Designing a minibinder for a HAD hydrolase-like protein

The target, a HAD hydrolase-like protein from Chloroflexota, possibly one domain of it: MGAVVFDLFGTLIANYDRLHYYEVIERMGEAAGADPIEFRKRWYECYVERLTGVFATESENIQWVCDQLGVAPEPASIERSNQVYREFALPFLMTPRTSSVEMLTALKSRGIKTGLLSDCGPWVPANWADSPFADLIDFPVYSSMSGMKKPNATLYQNAARGLGVNPSECMYVADGNGEELVVARQLGMRAVKIEPWNEPGSAPDADYSNQWDGESVDALSELIEMID

The starting binder, 78 residues long: MARRRRDDNSLFDLDDPDDVELFRDAFYDGEGGGPPDEEDLEAILDDDFTPEELDELVRLLMSGKRSAFRARVDELRQ

A model of the two together, with the target as the first chain:
């Protein structure tokens, strides 16, 4: 195994609490001067565009939603709305899952290439250099910088190519929401599910029971022994 | 301009097909993965529950509290 490719949310960092995110989106609408309910509906409706890089920034996404609603917000209102989003979202990127930094460090010390494959808005690549992962991931692939999202096989193939390996030489590690593990396995990667973050003192346990019949681990540290 | 329902704290109106689509979209947005298990979605979309019960179940599922969600569905179906 020459490389390991990681999902981000639910794998190296926590997933959003979707109820909290729902409320954040409405506060973004209020800050932009829009009806919070109508703003949230439009924000959800354009998630594919957000994740595939149609909007270069979240501020552009916010402006677009306001335009759809017939609202003409001042630039300062857009910035206030984006700040609501940033205050919610940035802490997730900056808070590694337990053992993730140590596990990545150990992989790199063994000469194993490390990749990222994330469905994410443009805020993730924009802030990646400041994250605890910046020096630990050799080749990141972001949906918003690629014009496509998982489970498009091209994304997985791009991650392997960027690491200089074939898919058959890659392990793919993810929390398994949706079809992402199935497509990785179909491409010849060793797909491994990581179970929900349930360590004491962490966020409430998010129990995702995806139908997965392959390998799984309860902790990222277990991956080190699997790669030998 | 349409009057907002002041007394309805429901996150989604699951009798409205447009809101059902927004409910599904909410699981794909926010970089949190994808939809919950189809069985959990079917339990929500089966309309045997009161509006208050449905909103409780929706909130559990959106918070990622799937074990609590399933336990509550089982309790309400008794």
């Amino acid at each position: 195994m020459g490389a390991v490719v990681f999902d981000l949310f639910g794998t190296l960092i926590a997933n959003y609490d979707r109820l909290h995110y729902y409320e954040v989106i409405e506060r973004m609408g209020e800050a932009a001067g829009a009806d919070p309910i109508e703003f949230r509906k439009r924000w959800y409706e354009c998630y594919v565009e957000r994740l595939t890089g149609v909007f270069a920034t979240e501020s552009e996404n916010i402006q677009w939603v306001c335009d759809q609603l017939g609202v003409a917000p001042e630039p300062a209102s857009i910035e206030r709305s984006n700040q609501v989003y940033r205050e919610f979202a940035l802490p997730f990127l900056m808070t590694p899952r337990t053992s993730s930094v140590e596990m990545l460090t150990a992989l790199k010390s063994r000469g194993i290439k490390t990749g990222l494959l994330s469905d994410c808005g443009p805020w993730v690549p924009a802030n990646w250099a400041d994250s605890p992962f910046a020096d630990l991931i050799d080749f990141p692939v972001y949906s918003s910088m690629s014009g496509m999202k998982k489970p498009n096989a091209t994304l997985y193939q791009n991650a392997a190519r960027g690491l200089g390996v074939n898919p058959s030489e890659c392990m793919y590690v993810a929390d398994g929401n949706g079809e992402e593990l199935v497509v990785a396995r179909q491409l010849g990667m060793r797909a491994v599910k990581i179970e929900p973050w349930n360590e004491p003192g962490s966020a409430p346990d998010a129990d995702y029971s995806n139908q997965w019949d392959g390998e799984s681990v309860d902790a990222l540290s277990e991956l080190i022994e699997m790669i030998d | 301009m349409a009057r907002r329902r002041r007394d309805d704290n429901s996150l989604f109106d699951l009798d409205d097909p447009d809101d059902v689509e927004l409910f599904r979209d909410a699981f794909y947005d926010g970089e949190g993965g994808g939809p919950p298990d189809e069985e959990d979605l079917e339990a929500i979309l089966d309309d045997d529950f009161t509006p208050e019960e449905l909103d409780e179940l929706v909130r559990l599922l959106m918070s990622g509290k799937r074990s609590a969600f399933r336990a509550r569905v089982d309790e309400l179906r008794q």

Every structure and every verdict on binding here comes from computation, and none from experiment.

The site combines a helical surface on the target, bearing R18, L19, Y22, Y44 and Y47, with neighboring loops. The binder's first helix lies against Y44 and Y47, and the loop after it reaches the target's F9, Y16 and C120. Its third helix meets R18, L19 and Y22, and its fourth meets the target loop from D207 to S209. All substitutions are in the binder, and each candidate is compared with the current lead, initially the starting design.

What does D25A+F27L do in the first helix? The modelled interface improves. A25 rests against the target's Y44 and Y47 as the aspartate did, while L27 keeps a backbone hydrogen bond to the target's R18 but gives up the phenylalanine's packing there. The binder's A26 and G33 gain backbone bonds to the target's R18 and N15, although its D29 loses touch with the target's Y21. Alanine may suit an aromatic surface better than a charged group, but neither substitution can be credited alone. This candidate becomes the current lead.

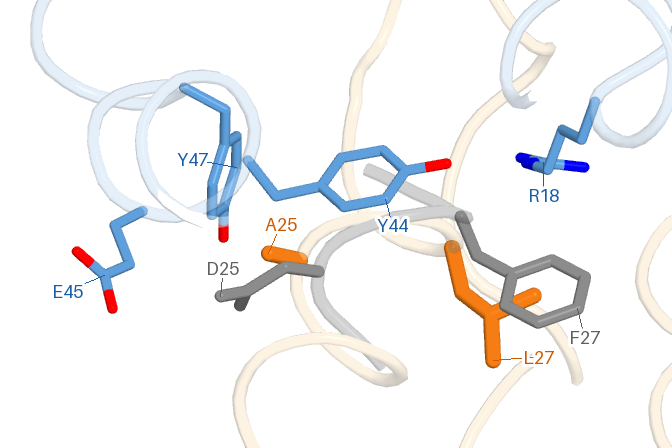
D25A+F27L near the target's R18, Y44, E45 and Y47, with old side chains gray, new ones orange and target residues blue. Only one of the repeated predictions is pictured each time, with dashes for its possible hydrogen bonds; the description keeps to bonds found in a majority of the models.

How does G32Q+M62Y fare? The modelled interface deteriorates sharply, and no reliable pose emerges. In the lead, the loop residue G32 bonds to the target's R18 through its backbone, and M62 in the third helix nestles against the target's R18, L19 and Y22. Both replacements add bulk, so crowding is plausible, but we cannot tell where.

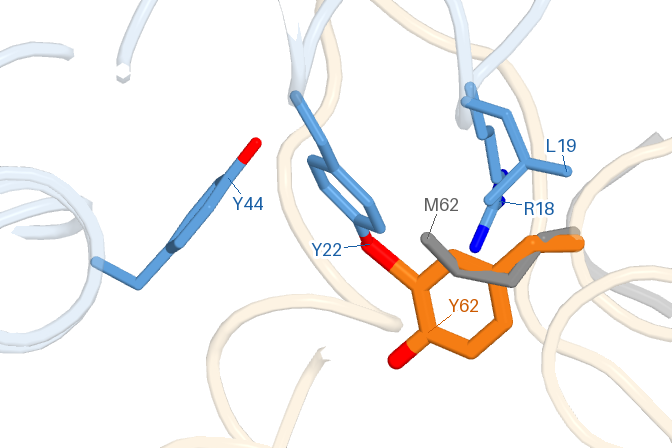
M62Y beside the target's R18, L19, Y22 and Y44.

What about R66K, in the fourth helix? The modelled interface is essentially unchanged, so the lead stays. Arginine lies against the target's Y208, whereas lysine only grazes D207 and N210. That packing appears dispensable, at least while the positive charge remains.

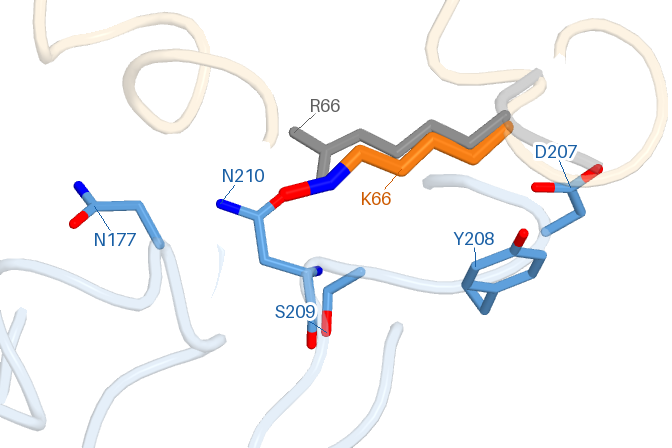
R66K with the target's N177 and D207 to N210.

Does R59H make a difference? The modelled interface holds level, and the substitution is not kept. Histidine touches the target's L19 from the third helix just as arginine does, with small rearrangements nearby. A leucine offers no charge to pair with, which may explain why either side chain serves.

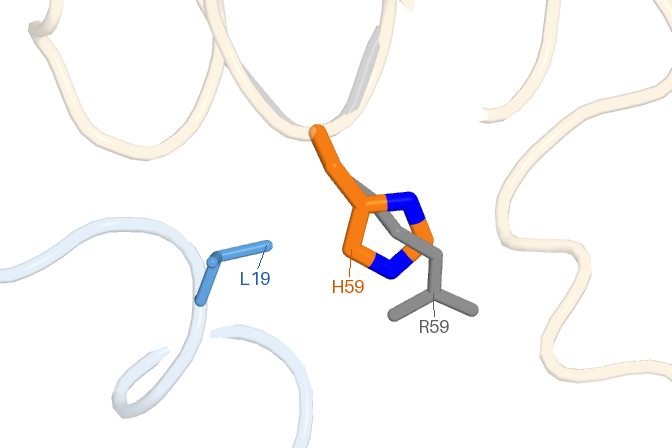
R59H next to the target's L19.

Where does M62P+K65V take us? To a severe deterioration of the modelled interface, with no dependable pose. The methionine that covers the target's R18, L19 and Y22 is gone, as is a loop lysine that only brushes its D205 and D207. Proline lacks a backbone amide hydrogen and may disturb the third helix, though valine's part is not separated out.

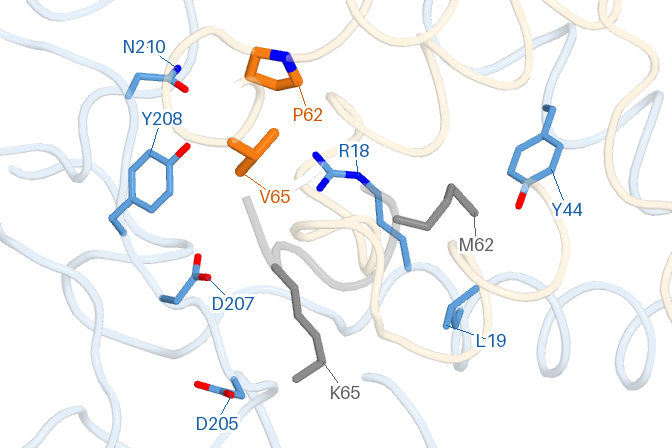
M62P+K65V laid onto the earlier design's pose, with the target's R18, L19, Y44, D205, D207, Y208 and N210.

And R66K+D74A? The modelled interface stays much the same. Lysine now settles against the target's D207 instead of Y208, and position 74, further along the fourth helix, makes no lasting target contact as either aspartate or alanine. Neither substitution is carried forward.

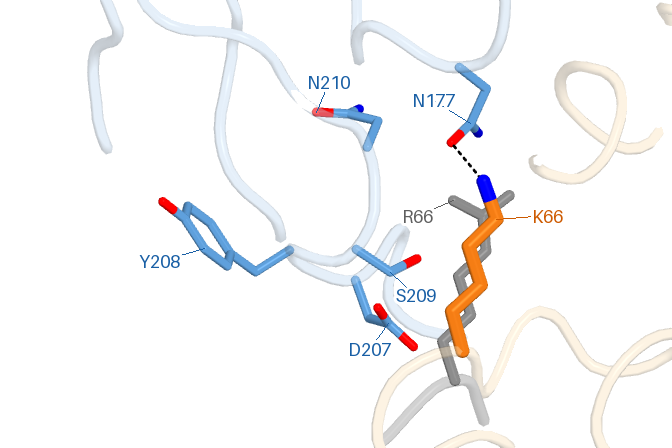
R66K among the target's N177, D207, Y208, S209 and N210.

What happens with M62F? No appreciable change comes to the modelled interface, and the lead stands. Phenylalanine still packs against the target's R18 and L19, loses Y22, and adds a backbone bond to R18. So an aromatic ring can fit here, and the earlier trouble with G32Q+M62Y may lie with the glutamine or with tyrosine's hydroxyl.

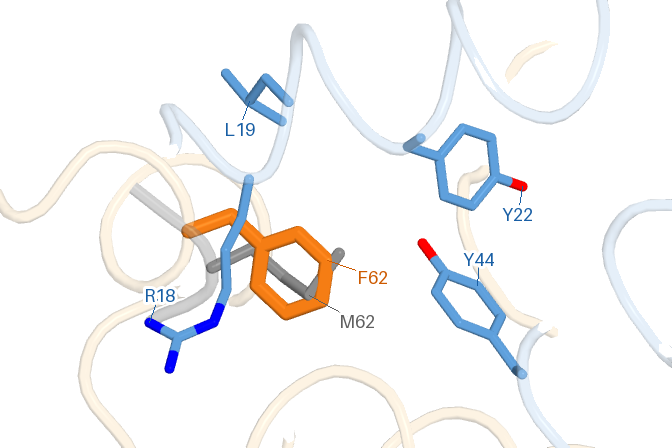
M62F with the target's R18, L19, Y22 and Y44.

How does the first helix take A26V? The modelled interface deteriorates. Valine keeps alanine's backbone bond to the target's R18 and its contact with Y44, and also reaches Y22. However, the binder's L11 loses its backbone bond to that Y22, and its F12 comes away from Y44. The larger side chain seems to win its contact by displacing its neighbors.

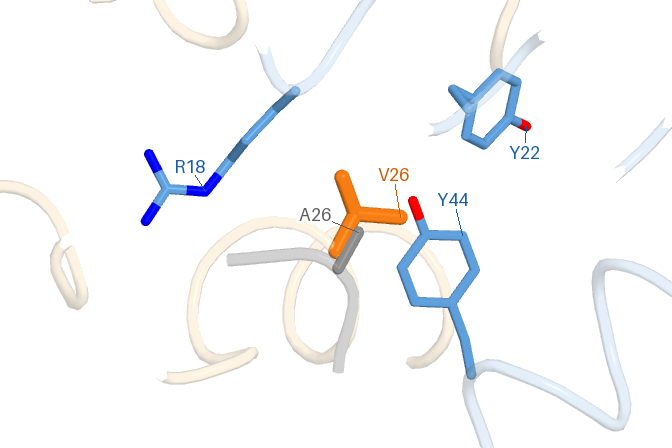
A26V amid the target's R18, Y22 and Y44.

What follows from A26I+R66E? Deterioration of the modelled interface. Isoleucine presses on the target's R18, Y22 and Y44, and the binder's L11 and F12 lose the same contacts as with valine. E66 still lies against the target's Y208 and gains a backbone bond to D207. The repeated losses suggest crowding at position 26, though placing a negative charge near an aspartate could also contribute.

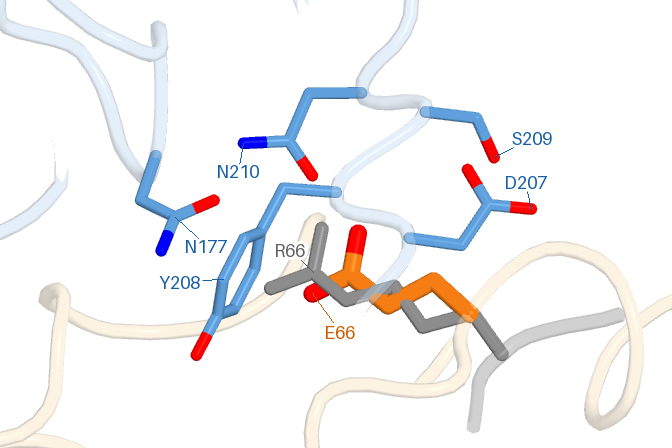
R66E alongside the target's N177 and D207 to N210.

How does the loop after the first helix respond to D29M+E31I? Here the modelled interface deteriorates greatly. D29 had a salt bridge to the target's R50, while methionine scarcely reaches R18 and Y21. E31 had hydrogen bonds to the target's Y16, Y85, W123 and the G121 backbone, while isoleucine retains only packing against F9 and Y16. Hydrophobic side chains cannot replace those polar links, which probably explains the decline, though the blame cannot be divided.

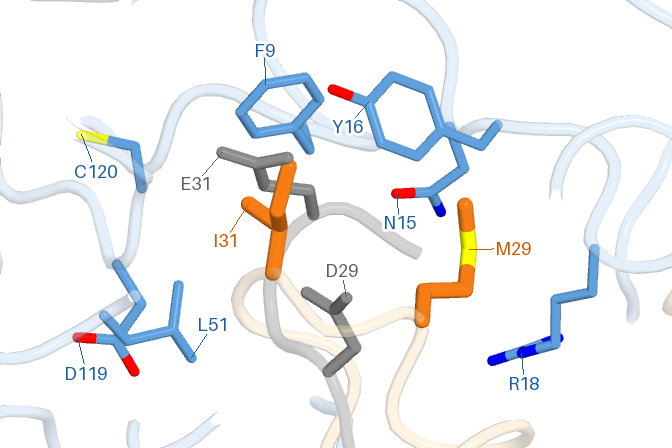
D29M+E31I with the target's F9, N15, Y16, R18, L51, D119 and C120.

What comes of G34P, in the same loop? The modelled interface improves, and this becomes the current lead. Glycine offered a backbone bond to the target's R18; proline instead sets its ring against D175, G176, N177 and Y208. The binder's D29 and G33 gain backbone bonds to R18, and its G32 gains one to Y208. Proline plausibly both fills space and steadies a flexible, glycine-rich stretch.

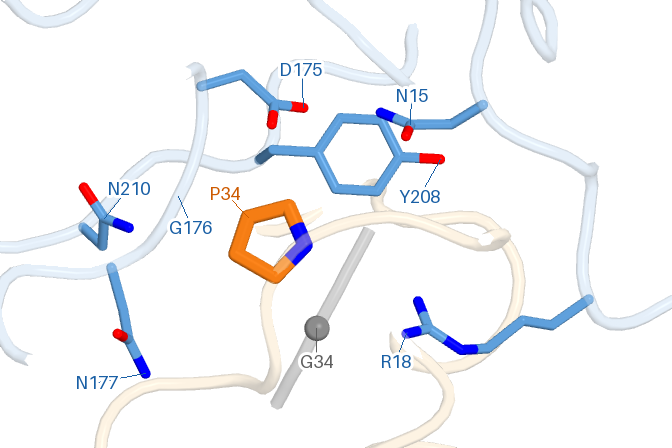
G34P with the target's N15, R18, D175, G176, N177, Y208 and N210.

What is the effect of D37N+M62A? The modelled interface deteriorates steeply. In the loop, N37 hardly meets the target's N210, which aspartate packed against. A62 retains the target's Y22 but not R18 or L19. The pose shifts, and the binder's L11, F12 and A25 all lose contacts. Alanine may be too small to support the third helix here, but it is not tested alone.

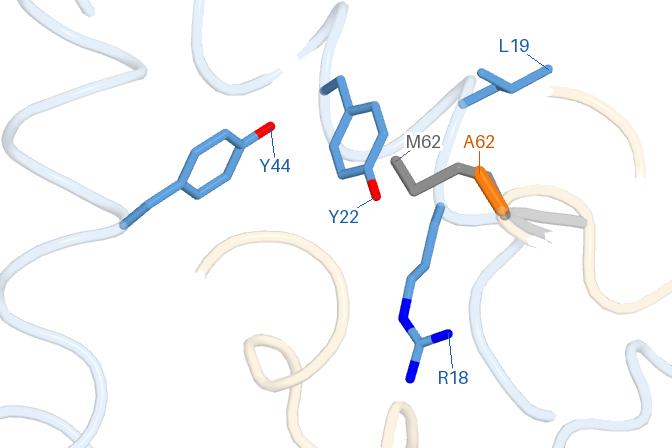
M62A facing the target's R18, L19, Y22 and Y44.

How about A26Y+Y28L, both in the first helix? The modelled interface suffers a large deterioration. Y26 packs against and hydrogen bonds to the target's R18, Y22 and Y44, yet the binder's F12 and A25 lose their hold on Y44. L28 only skims the target's Y47, where tyrosine packed. Either substitution could be costly, but bulk at position 26 again coincides with displaced neighbors.

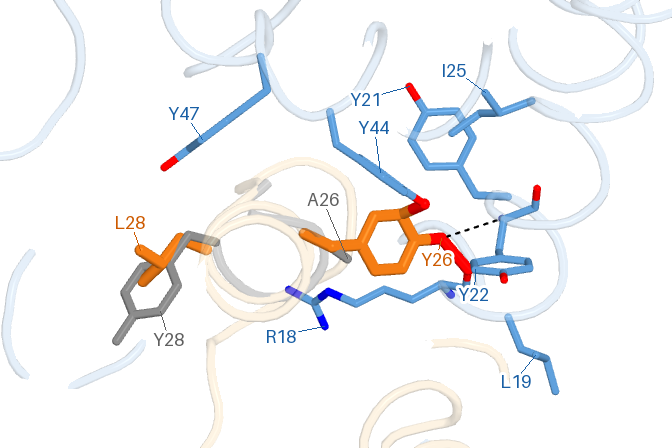
A26Y+Y28L with the target's R18, L19, Y21, Y22, I25, Y44 and Y47.

What do we get from E31F+P34A? The modelled interface deteriorates. Phenylalanine lies among the target's F9, Y16, Y21 and W123 but makes none of glutamate's hydrogen bonds. Alanine keeps the target's G176 and N177 and bonds to R18 through its backbone, but loses D175 and Y208. The bonds that the binder's D29 and G32 gained with proline also vanish. Both substitutions may contribute.

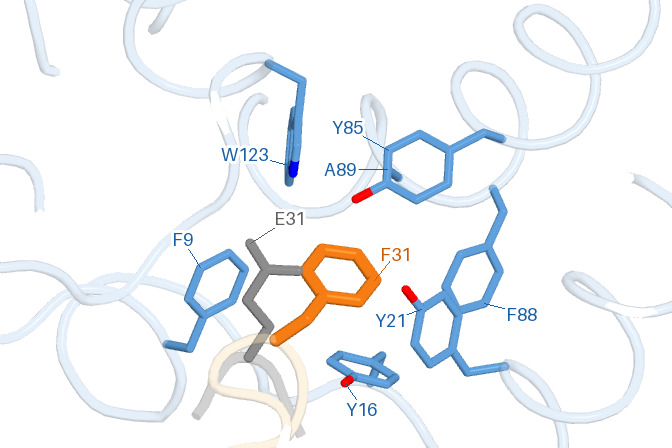
E31F surrounded by the target's F9, Y16, Y21, Y85, F88, A89 and W123.

And what of L27W, in the first helix? The modelled interface deteriorates markedly. Tryptophan keeps the backbone bond to the target's R18 and adds packing there, and the binder's D19 gains a salt bridge to the target's K41. Meanwhile, the binder's D29, G32 and P34 lose contacts with the target's R18, Y208 and D175, respectively. The large ring may unsettle that loop, although the contacts do not fully explain so large a drop.

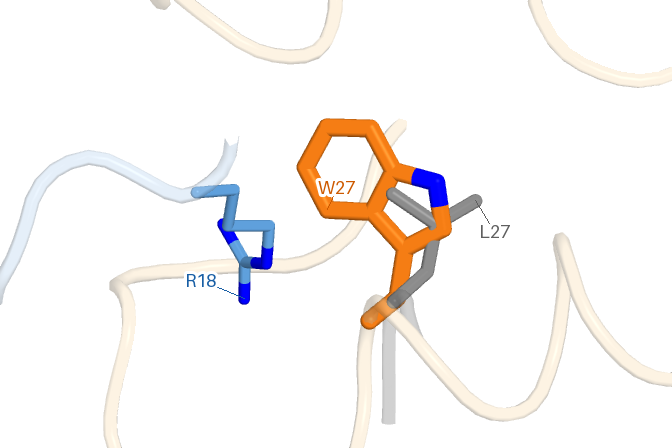
L27W beside the target's R18.

The best design overall carries D25A+F27L+G34P, and its predicted interface is confident and better than the starting one.

Its sequence: MARRRRDDNSLFDLDDPDDVELFRAALYDGEGGPPPDEEDLEAILDDDFTPEELDELVRLLMSGKRSAFRARVDELRQ

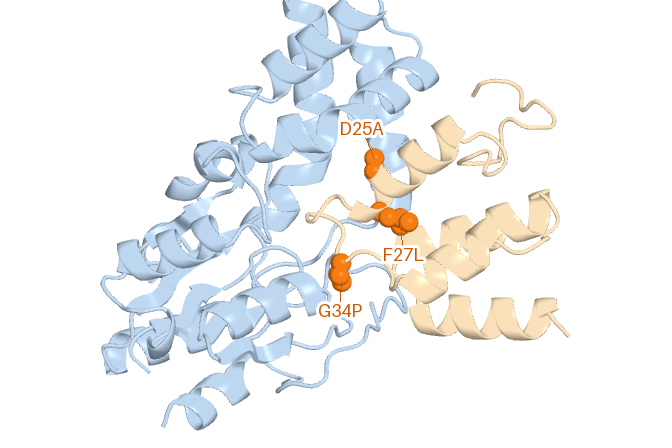
The whole final complex, with the target pale blue, the binder pale orange and side chains that differ from the start as orange spheres.

So what does this target want from a binder? The predictions favor a first helix with modest side chains: alanine at 26, and alanine at 25 together with leucine at 27. These accompany packing by the binder's L11, F12 and Y28 against the target's Y22, Y44 and Y47. In the following loop, they favor proline at 34 and retaining D29, the hydrogen-bonding E31 and the glycines whose backbones engage the target's R18. Position 62 appears to need a sizeable hydrophobic side chain, methionine or phenylalanine, over the target's R18 and L19, while 59 and 66 tolerate histidine and lysine, respectively.

The predictions disfavor bulk at 26 and tryptophan at 27. With less certainty, since these come from paired substitutions, they also disfavor hydrophobic replacements for E31, and proline or alanine at 62. A side chain's extra contacts are worth little if they cost its neighbors theirs.